Mutating a nanobody against a Sphingomonas protein

The target is a polyhydroxyalkanoic acid system family protein from an unclassified Sphingomonas, possibly a single domain of it.

Target sequence: MTEPIRIDLPHQLGTAGARARVDGAMADIERRLPAAKLADRRWAGDTLFVTVEMMGQKLATRADIHDSRVHLEIELPAILALFASRIREKIAKEGPKLLA

Starting nanobody, numbered sequentially: QVQLVESGGGLVQAGGSLRLSCTASGRTFSINAYAWFRQAPGKEREFLATVKVSDGATYYMDSVKGRFTISRDKGKNTVYLQMDSLKPEDTAVYYCTALILGDEIILYWGQGTQVTVSS

Co-folded model of the target and the binder:
């Protein structure tokens, strides 16, 4: 397995607002990734942990909520190892739209 | 749609070599990468290696690095797996896959080809 993707998504919602927006966006994310199943969703303080099940793998993700940014750590399935930068760029471009 | 057909499987003695081929048909111009997986009886499916169509860059799992070589022929929409220094532990059904990475992430699977390595 490669290193997880680590990325910061800017926002202007504050911690409570961003937490609510991230929590509410999970259904939208499930609709956009029909091949994936989001499991084991839990909050620990201002950190959301989610297990993404796809391609027969359980992949760890986390979102750390801050006042003006969300820090994401996302494991990728091994077949996507050569595309980590392209995927990171797509998340950086599209992710803030979910926090708007 | 993409269809994938594997070939080249069979029975081989330990220490021997085998070359698997997989040819893609259909919407092949969109394929970004090929990969090989395998599944031994009673075990989970295991990723082995991938090759990027555009430039031939590769990534291997440690279990096969140095013994297996993935390559592609872009013009023939074909991916290969050269397997050298084969061990009985390599006995499995080997699956070819094709990845399309567009607005959606799509993975297509072949039907698999049996490789059996005898002592």
């Amino acid at each position: 397995m490669t290193e997880p993707i680590r990325i910061d998504l800017p926002h202007q919602l504050g911690t409570a607002g961003a937490r609510a927006r991230v929590d509410g966006a999970m259904a939208d994310i499930e609709r956009r990734l029909p091949a994936a199943k989001l499991a084991d969703r839990r909050w620990a303080g201002d950190t959301l942990f989610v297990t993404v099940e796809m391609m027969g793998q359980k992949l760890a993700t986390r979102a750390d909520i801050h006042d003006s940014r969300v820090h994401l750590e996302i494991e990728l399935p091994a077949i996507l190892a050569l595309f980590a930068s392209r995927i990171r760029e797509k998340i950086a471009k599209e992710g803030p739209k979910l926090l708007a | 749609q993409v269809q994938l057909v594997e070939s080249g499987g069979g029975l081989v003695q330990a220490g021997g070599s085998l070359r698997l081929s997989c040819t893609a048909s259909g919407r092949t111009f969109s394929i970004n990468a090929y990969a090989w997986f395998r599944q031994a009886p009673g075990k989970e499916r295991e990723f082995l290696a991938t090759v990027k169509v555009s430039d031939g860059a590769t990534y291997y799992m440690d279990s096969v690095k140095g013994r297996f070589t993935i390559s592609r022929d872009k013009g023939k929409n074909t991916v290969y797996l050269q397997m050298d220094s084969l061990k009985p532990e390599d006995t499995a059904v080997y699956y070819c896959t094709a990845l399309i990475l567009g607005d959606e992430i799509i993975l297509y699977w072949g039907q698999g080809t049996q490789v059996t390595v005898s002592s």

All structures and binding effects here are computed predictions, not measurements.

What does L101I do in the binder's CDR3, where leucine rests against target F83 and R86 and hydrogen-bonds to R86 through its backbone? The predicted effect is neutral, so the starting design remains the baseline. Isoleucine keeps all these contacts, as suits a similarly sized hydrophobic side chain.

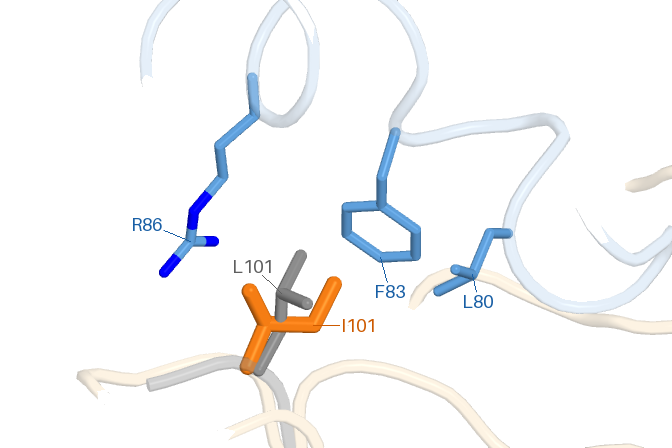
L101I with target L80, F83 and R86, showing the old side chain in gray, the new in orange and the target in blue. Throughout, dashed lines are the polar contacts of just the one model drawn; the text follows the consensus of the predictions, so the two can differ.

What about K52R in CDR2, where the binder's lysine lies against target F83? Again the predicted effect is neutral. Arginine keeps that contact and hydrogen-bonds to the backbone of target L82, but the extra bond brings no evident gain.

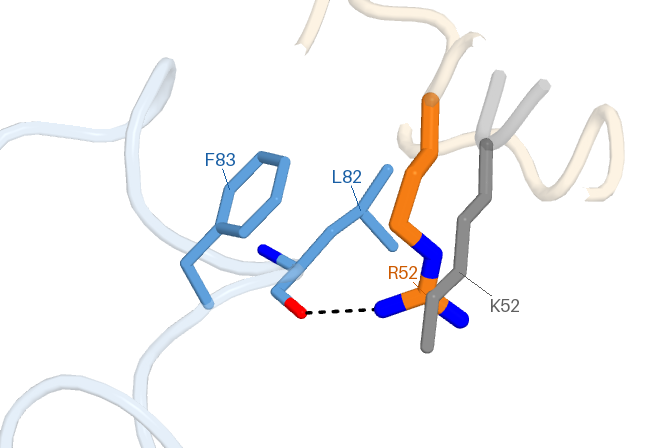
K52R beside target L82 and F83.

How does Y59N/L99F fare, given that binder Y59 in CDR2 touches target T2, A81 and L82, and L99 in CDR3 touches L80 and F83? The predicted effect is negative. F99 adds target I79, while N59 bonds to the A78 backbone but loses T2 and A81. Losing tyrosine's broad ring may be the cost, though neither mutation is isolated.

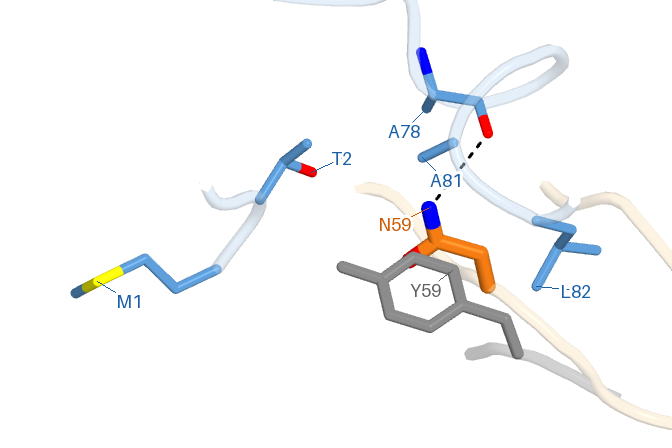
Y59N near target T2, A78, A81 and L82.

What follows from T50L/T97N, which replaces one binder threonine against target L82 and another that grazes I79? The predicted effect is strongly negative. The model cannot place this variant reliably, so there are no contacts to interpret, and either mutation could be responsible.

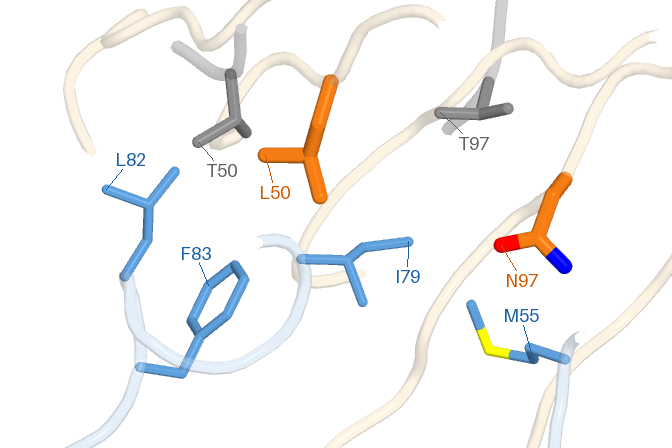
T50L/T97N with target M55, I79, L82 and F83.

What happens with K52Q/L101Y/I105L, where the binder's original residues touch target F83, F83 and R86, and L80, respectively? This variant has a negative predicted effect. Q52 only brushes L82, Y101 meets R86 and I87 and bonds to the R86 backbone, and L105 shifts to M54 and M55. Weaker coverage of the hydrophobic L80 and F83 may explain the loss.

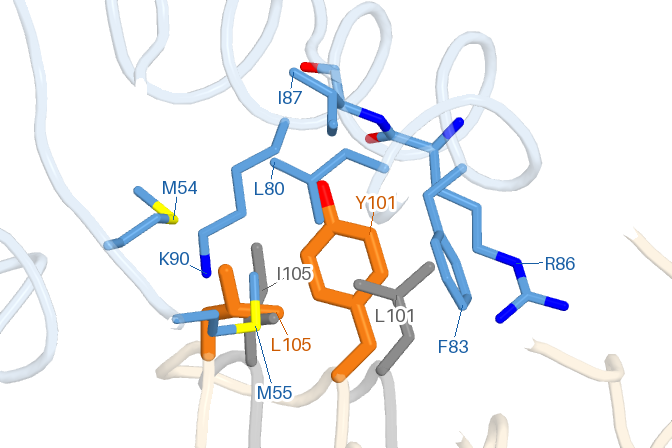
L101Y/I105L among target M54, M55, L80, F83, R86 and I87.

Does V51R matter, at a CDR2 position that only skims target L82? In the prediction its effect is neutral. Arginine finds no lasting partner, although the neighboring binder K52 now reaches L82. This side chain probably points away from the interface.

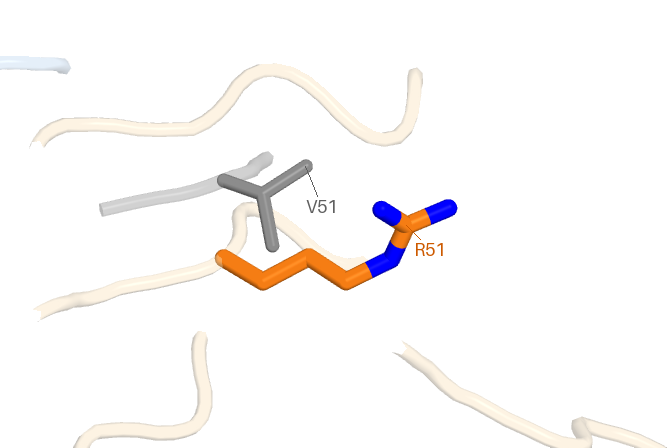
V51R, with no target residue close enough to show.

How about A35S/K52Q/Y59N, which changes the binder's contacts with target I79, with F83, and with T2, A81 and L82, respectively? Here the predicted effect is strongly negative. S35 still meets I79, Q52 touches L82 and F83, and binder F37 gains M55, but N59 makes only faint contacts. Both variants containing Y59N lose ground, which suggests the ring matters without proving it.

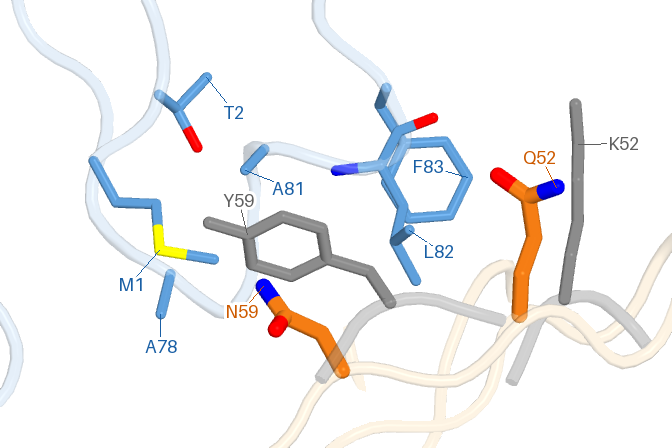
K52Q/Y59N near target A78, A81, L82 and F83.

What does L101Y do alone, replacing the binder leucine against target F83 and R86? Its predicted effect is neutral. Tyrosine touches both, adds I87 and bonds to the I87 backbone, while the old backbone bond to R86 disappears. The site apparently has room for a ring, and this mutation alone does not account for the decline of K52Q/L101Y/I105L.

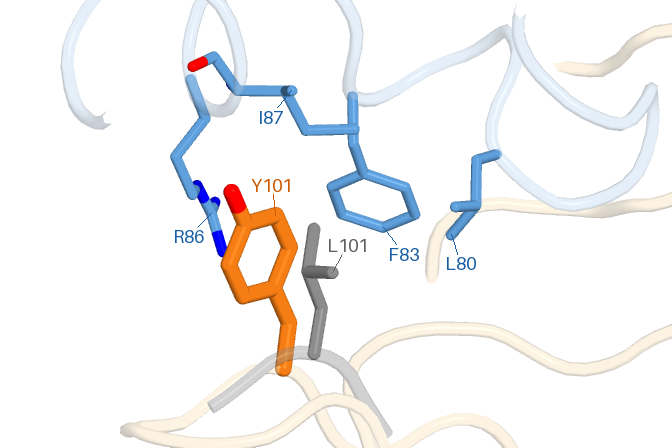
L101Y with target F83, R86 and I87.

And T50L alone, at the CDR2 threonine that touches target L82? The predicted effect is strongly negative, and no trustworthy complex emerges. This mutation is enough to explain the earlier T50L/T97N result. Leucine may be too bulky for the space beside L82.

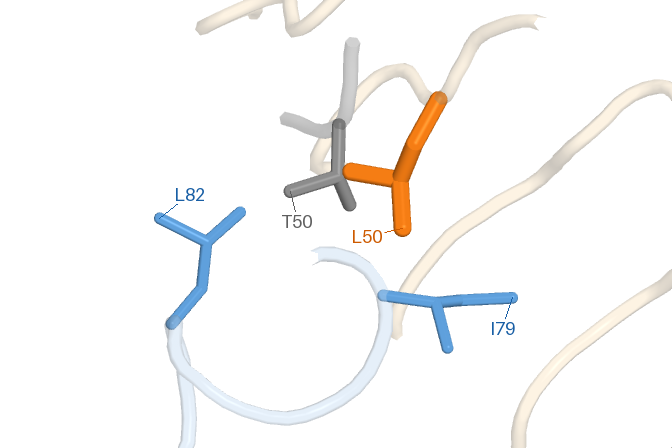
T50L next to target I79 and L82.

What if L101Q replaces the binder leucine beside target F83 and R86? The predicted effect is sharply negative, with no dependable binding geometry. Since leucine, isoleucine and tyrosine all serve here, the position probably needs a substantial nonpolar surface, which glutamine's amide cannot supply.

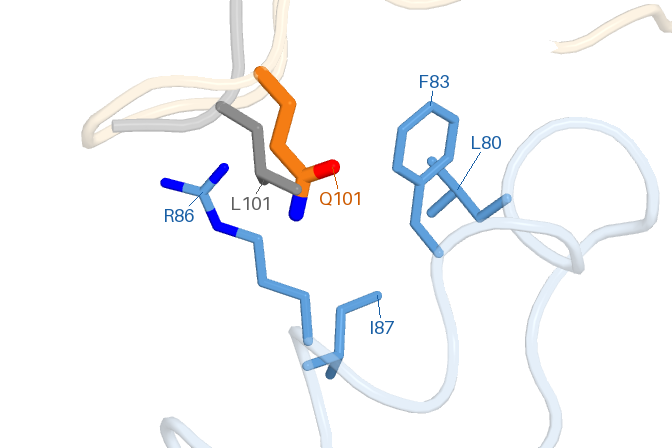
L101Q near target L80, F83, R86 and I87.

What comes of N32G/K52W/T97V, where binder N32 in CDR1 and K52 both touch target F83, and T97 grazes I79? A strongly negative effect is predicted, and the docking becomes uncertain. Glycine removes a side chain beside F83 while tryptophan may crowd it, but the three contributions cannot be separated.

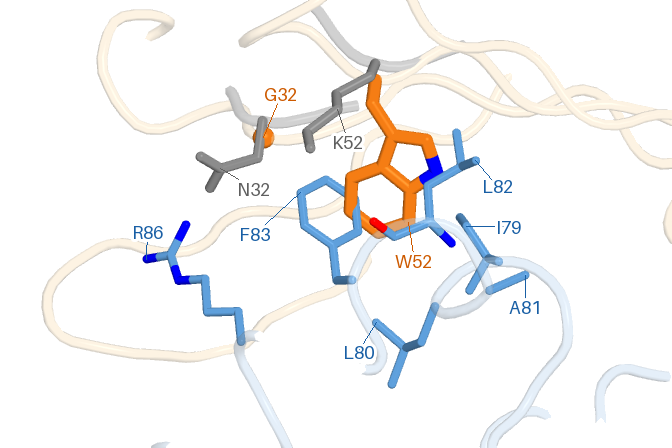
N32G/K52W overlaid on the baseline pose, near target L82, F83 and R86.

How does G102D/L107I in CDR3 compare, given that binder G102 skims target R86 and K90, and L107 touches M55 and I79? The predicted effect is neutral. D102 only brushes K90, forming no salt bridge. I107 loses I79, but binder F37 and W109 gain M55, perhaps compensating.

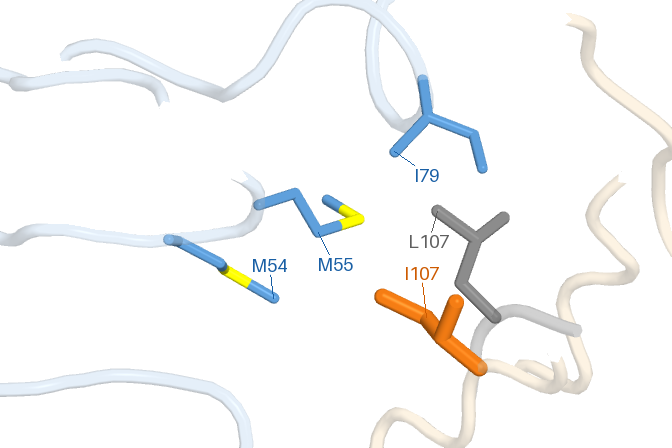
L107I with target M54, M55 and I79.

What about E104A/L107F, where binder E104 has no lasting target contact and L107 lies against target M55 and I79? The predicted effect is positive, and this variant becomes the baseline. F107 covers M54, M55 and I79, and A104 meets target R32. Binder I105 gains target L33 and a backbone-to-backbone bond with R32, while F37 reaches M55. The ring plausibly suits the flexible methionines and the loop appears to sit closer, though the mutations share the credit.

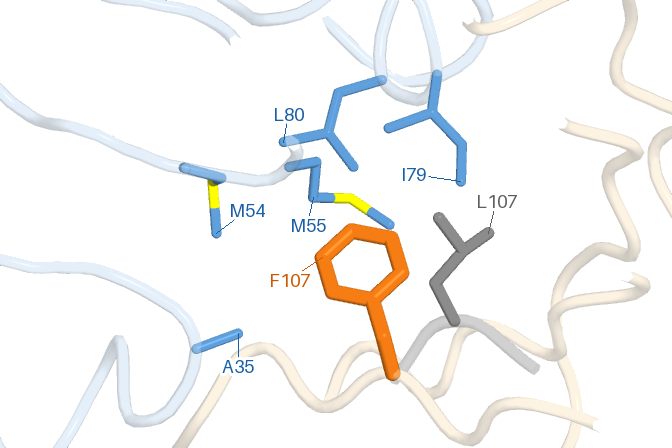
L107F among target A35, M54, M55, I79 and L80.

What does N32D/K52R/L101I do on this baseline, where all three binder residues touch target F83 and L101 also meets R86? Its predicted effect is positive, and all three are carried forward. The old contacts persist, D32 forms a salt bridge with R86, and R52 bonds to the L82 backbone. Binder I106 also gains target P34, and F107 gains target A35. K52R and L101I were each neutral earlier, so the salt bridge is a plausible cause, but N32D is not tested alone.

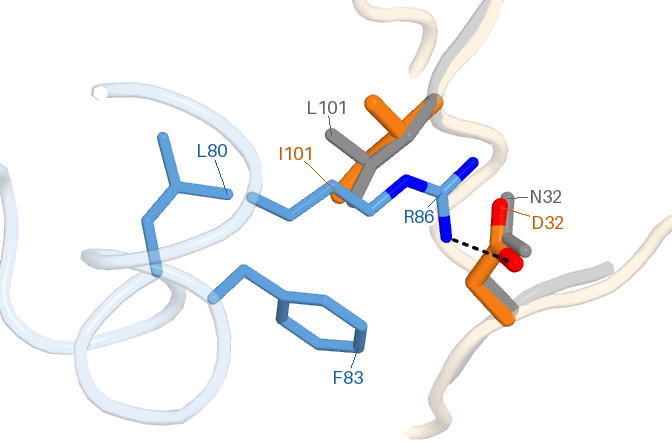
N32D/L101I with target L80, F83 and R86.

What happens when L99Y replaces the binder leucine against target L80 and F83? The predicted effect is positive, making this the new baseline. Tyrosine keeps both contacts, adds I79 and hydrogen-bonds to the I79 backbone. Its ring likely fills the hydrophobic site while its hydroxyl satisfies a main-chain group, something the earlier phenylalanine could not offer.

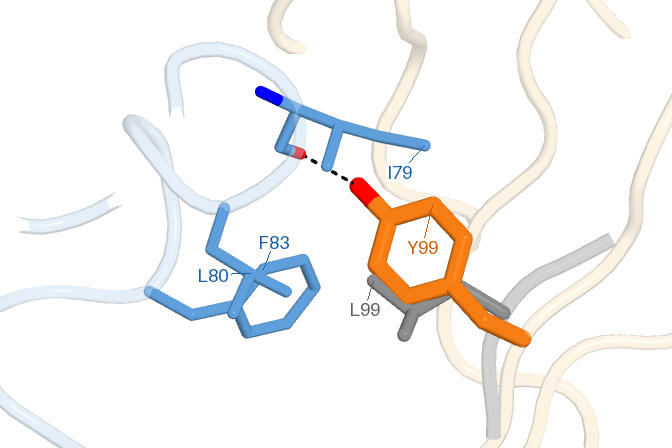
L99Y against target I79, L80 and F83.

How does D103Y/A104H/F107V fare, when binder D103 forms salt bridges with target R31 and R32, A104 touches R32, and F107 covers target A35, M54, M55 and I79? The predicted effect is strongly negative. Y103 makes only a hydrogen bond to R32, H104 brushes R32 and P34, and V107 retains just M55. Binder I101 gains L80, but I105 loses its backbone bond and I106 loses P34. Removing both charge pairing and hydrophobic bulk probably loosens CDR3.

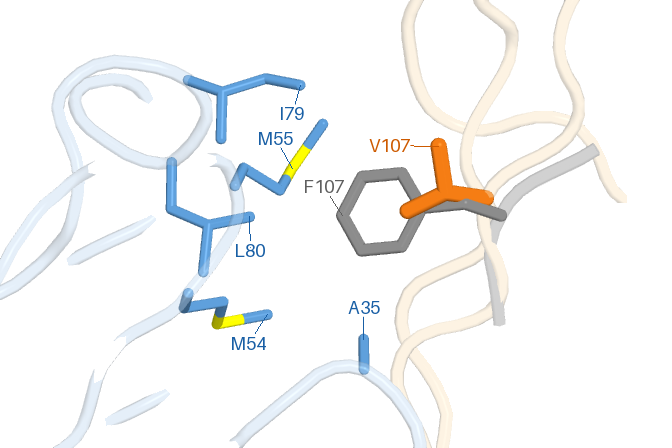
F107V with target A35, M54, M55, I79 and L80.

What about Y99I/F107S, which changes the binder rings lying against target I79, L80 and F83 and against target A35, M54, M55 and I79? For this pair, too, the predicted effect is strongly negative. I99 touches only I79, without the hydrogen bond, and S107 has no stable partner. Binder D103 gains a backbone bond to target R32, but I106 loses P34. The smaller side chains probably leave the hydrophobic patch underfilled.

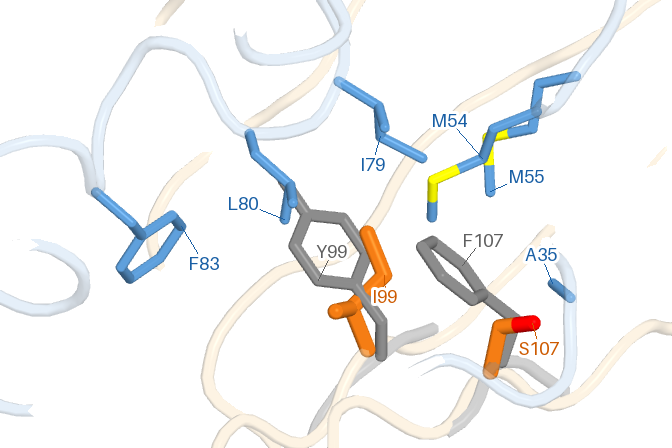
Y99I/F107S near target M54, M55, I79, L80 and F83.

What results from Y99L/I101L/G102D, where binder Y99 meets target I79, L80 and F83, I101 meets F83 and R86, and G102 bonds through its backbone to K90? The predicted effect is negative. Positions 101 and 102 keep their contacts, but L99 loses both the contact and the hydrogen bond with I79, and binder I106 loses P34. Reversing the beneficial L99Y is the likeliest cause.

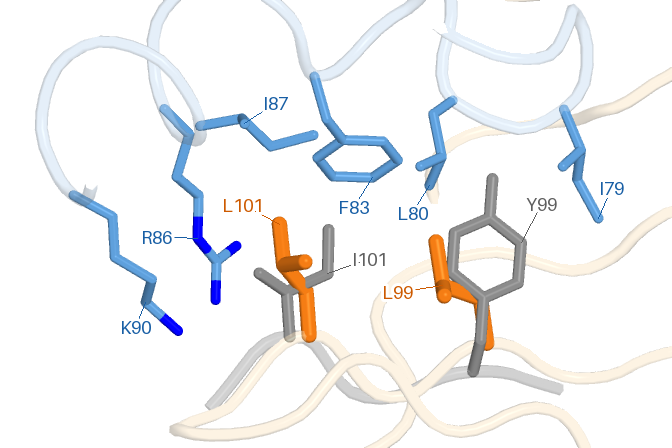
Y99L/I101L with target I79, L80, F83 and R86.

What does A35K/R52K/Y99K do, given that binder A35 touches target I79, R52 meets F83 and the L82 backbone, and Y99 covers I79, L80 and F83? The effect is predicted to be strongly negative, leaving no credible arrangement of the two proteins. Lysine was tolerated at 52 in the starting design, so suspicion falls on the charges introduced at 35 and 99, which would face hydrophobic residues.

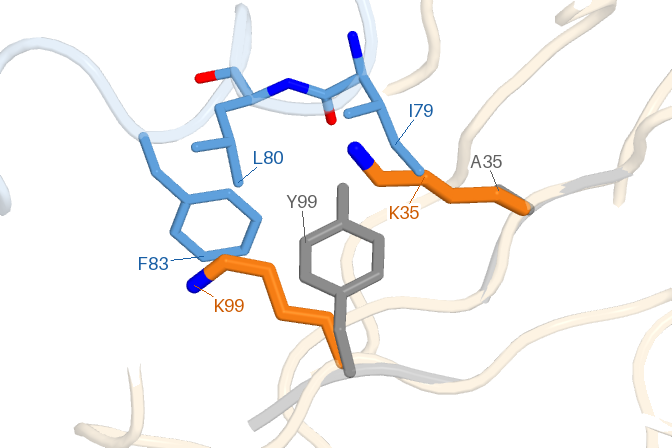
A35K/Y99K overlaid on the baseline pose, near target I79, L80 and F83.

The best design overall carries N32D/K52R/L99Y/L101I/E104A/L107F. Its predicted binding is far better than that of the start, and its interface is modelled with confidence.

Final sequence: QVQLVESGGGLVQAGGSLRLSCTASGRTFSIDAYAWFRQAPGKEREFLATVRVSDGATYYMDSVKGRFTISRDKGKNTVYLQMDSLKPEDTAVYYCTAYIIGDAIIFYWGQGTQVTVSS

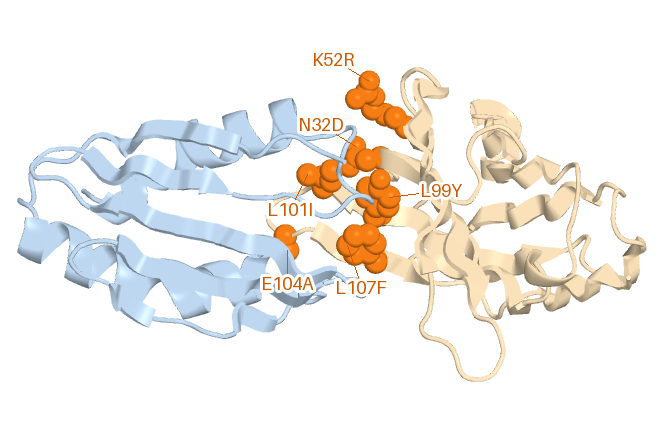
The final complex, with the target in pale blue, the binder in pale orange and the mutated side chains as orange spheres.

What does this target want from a binder? The predictions favor hydrophobic coverage of its A78–F83 loop and nearby M54 and M55. On the binder, that means tyrosine at 99, which also bonds to the target backbone, phenylalanine at 107, and a largely nonpolar residue at 101. Framework F37, F47 and W109 extend this surface, while Y59 and the compact A35 and T50 appear worth keeping.

Around that core, the predictions favor acidic binder residues facing the target's arginines, with D32 against R86 and D103 against R31 and R32. Alanine at 104 accompanies a close approach that lets I105 bond to the target backbone, and either lysine or arginine serves at 52. They disfavor leucine at 50 and glutamine at 101. On evidence from combined mutations, they also argue against asparagine at 59, small replacements for the rings at 99 and 107, and charges buried against target I79.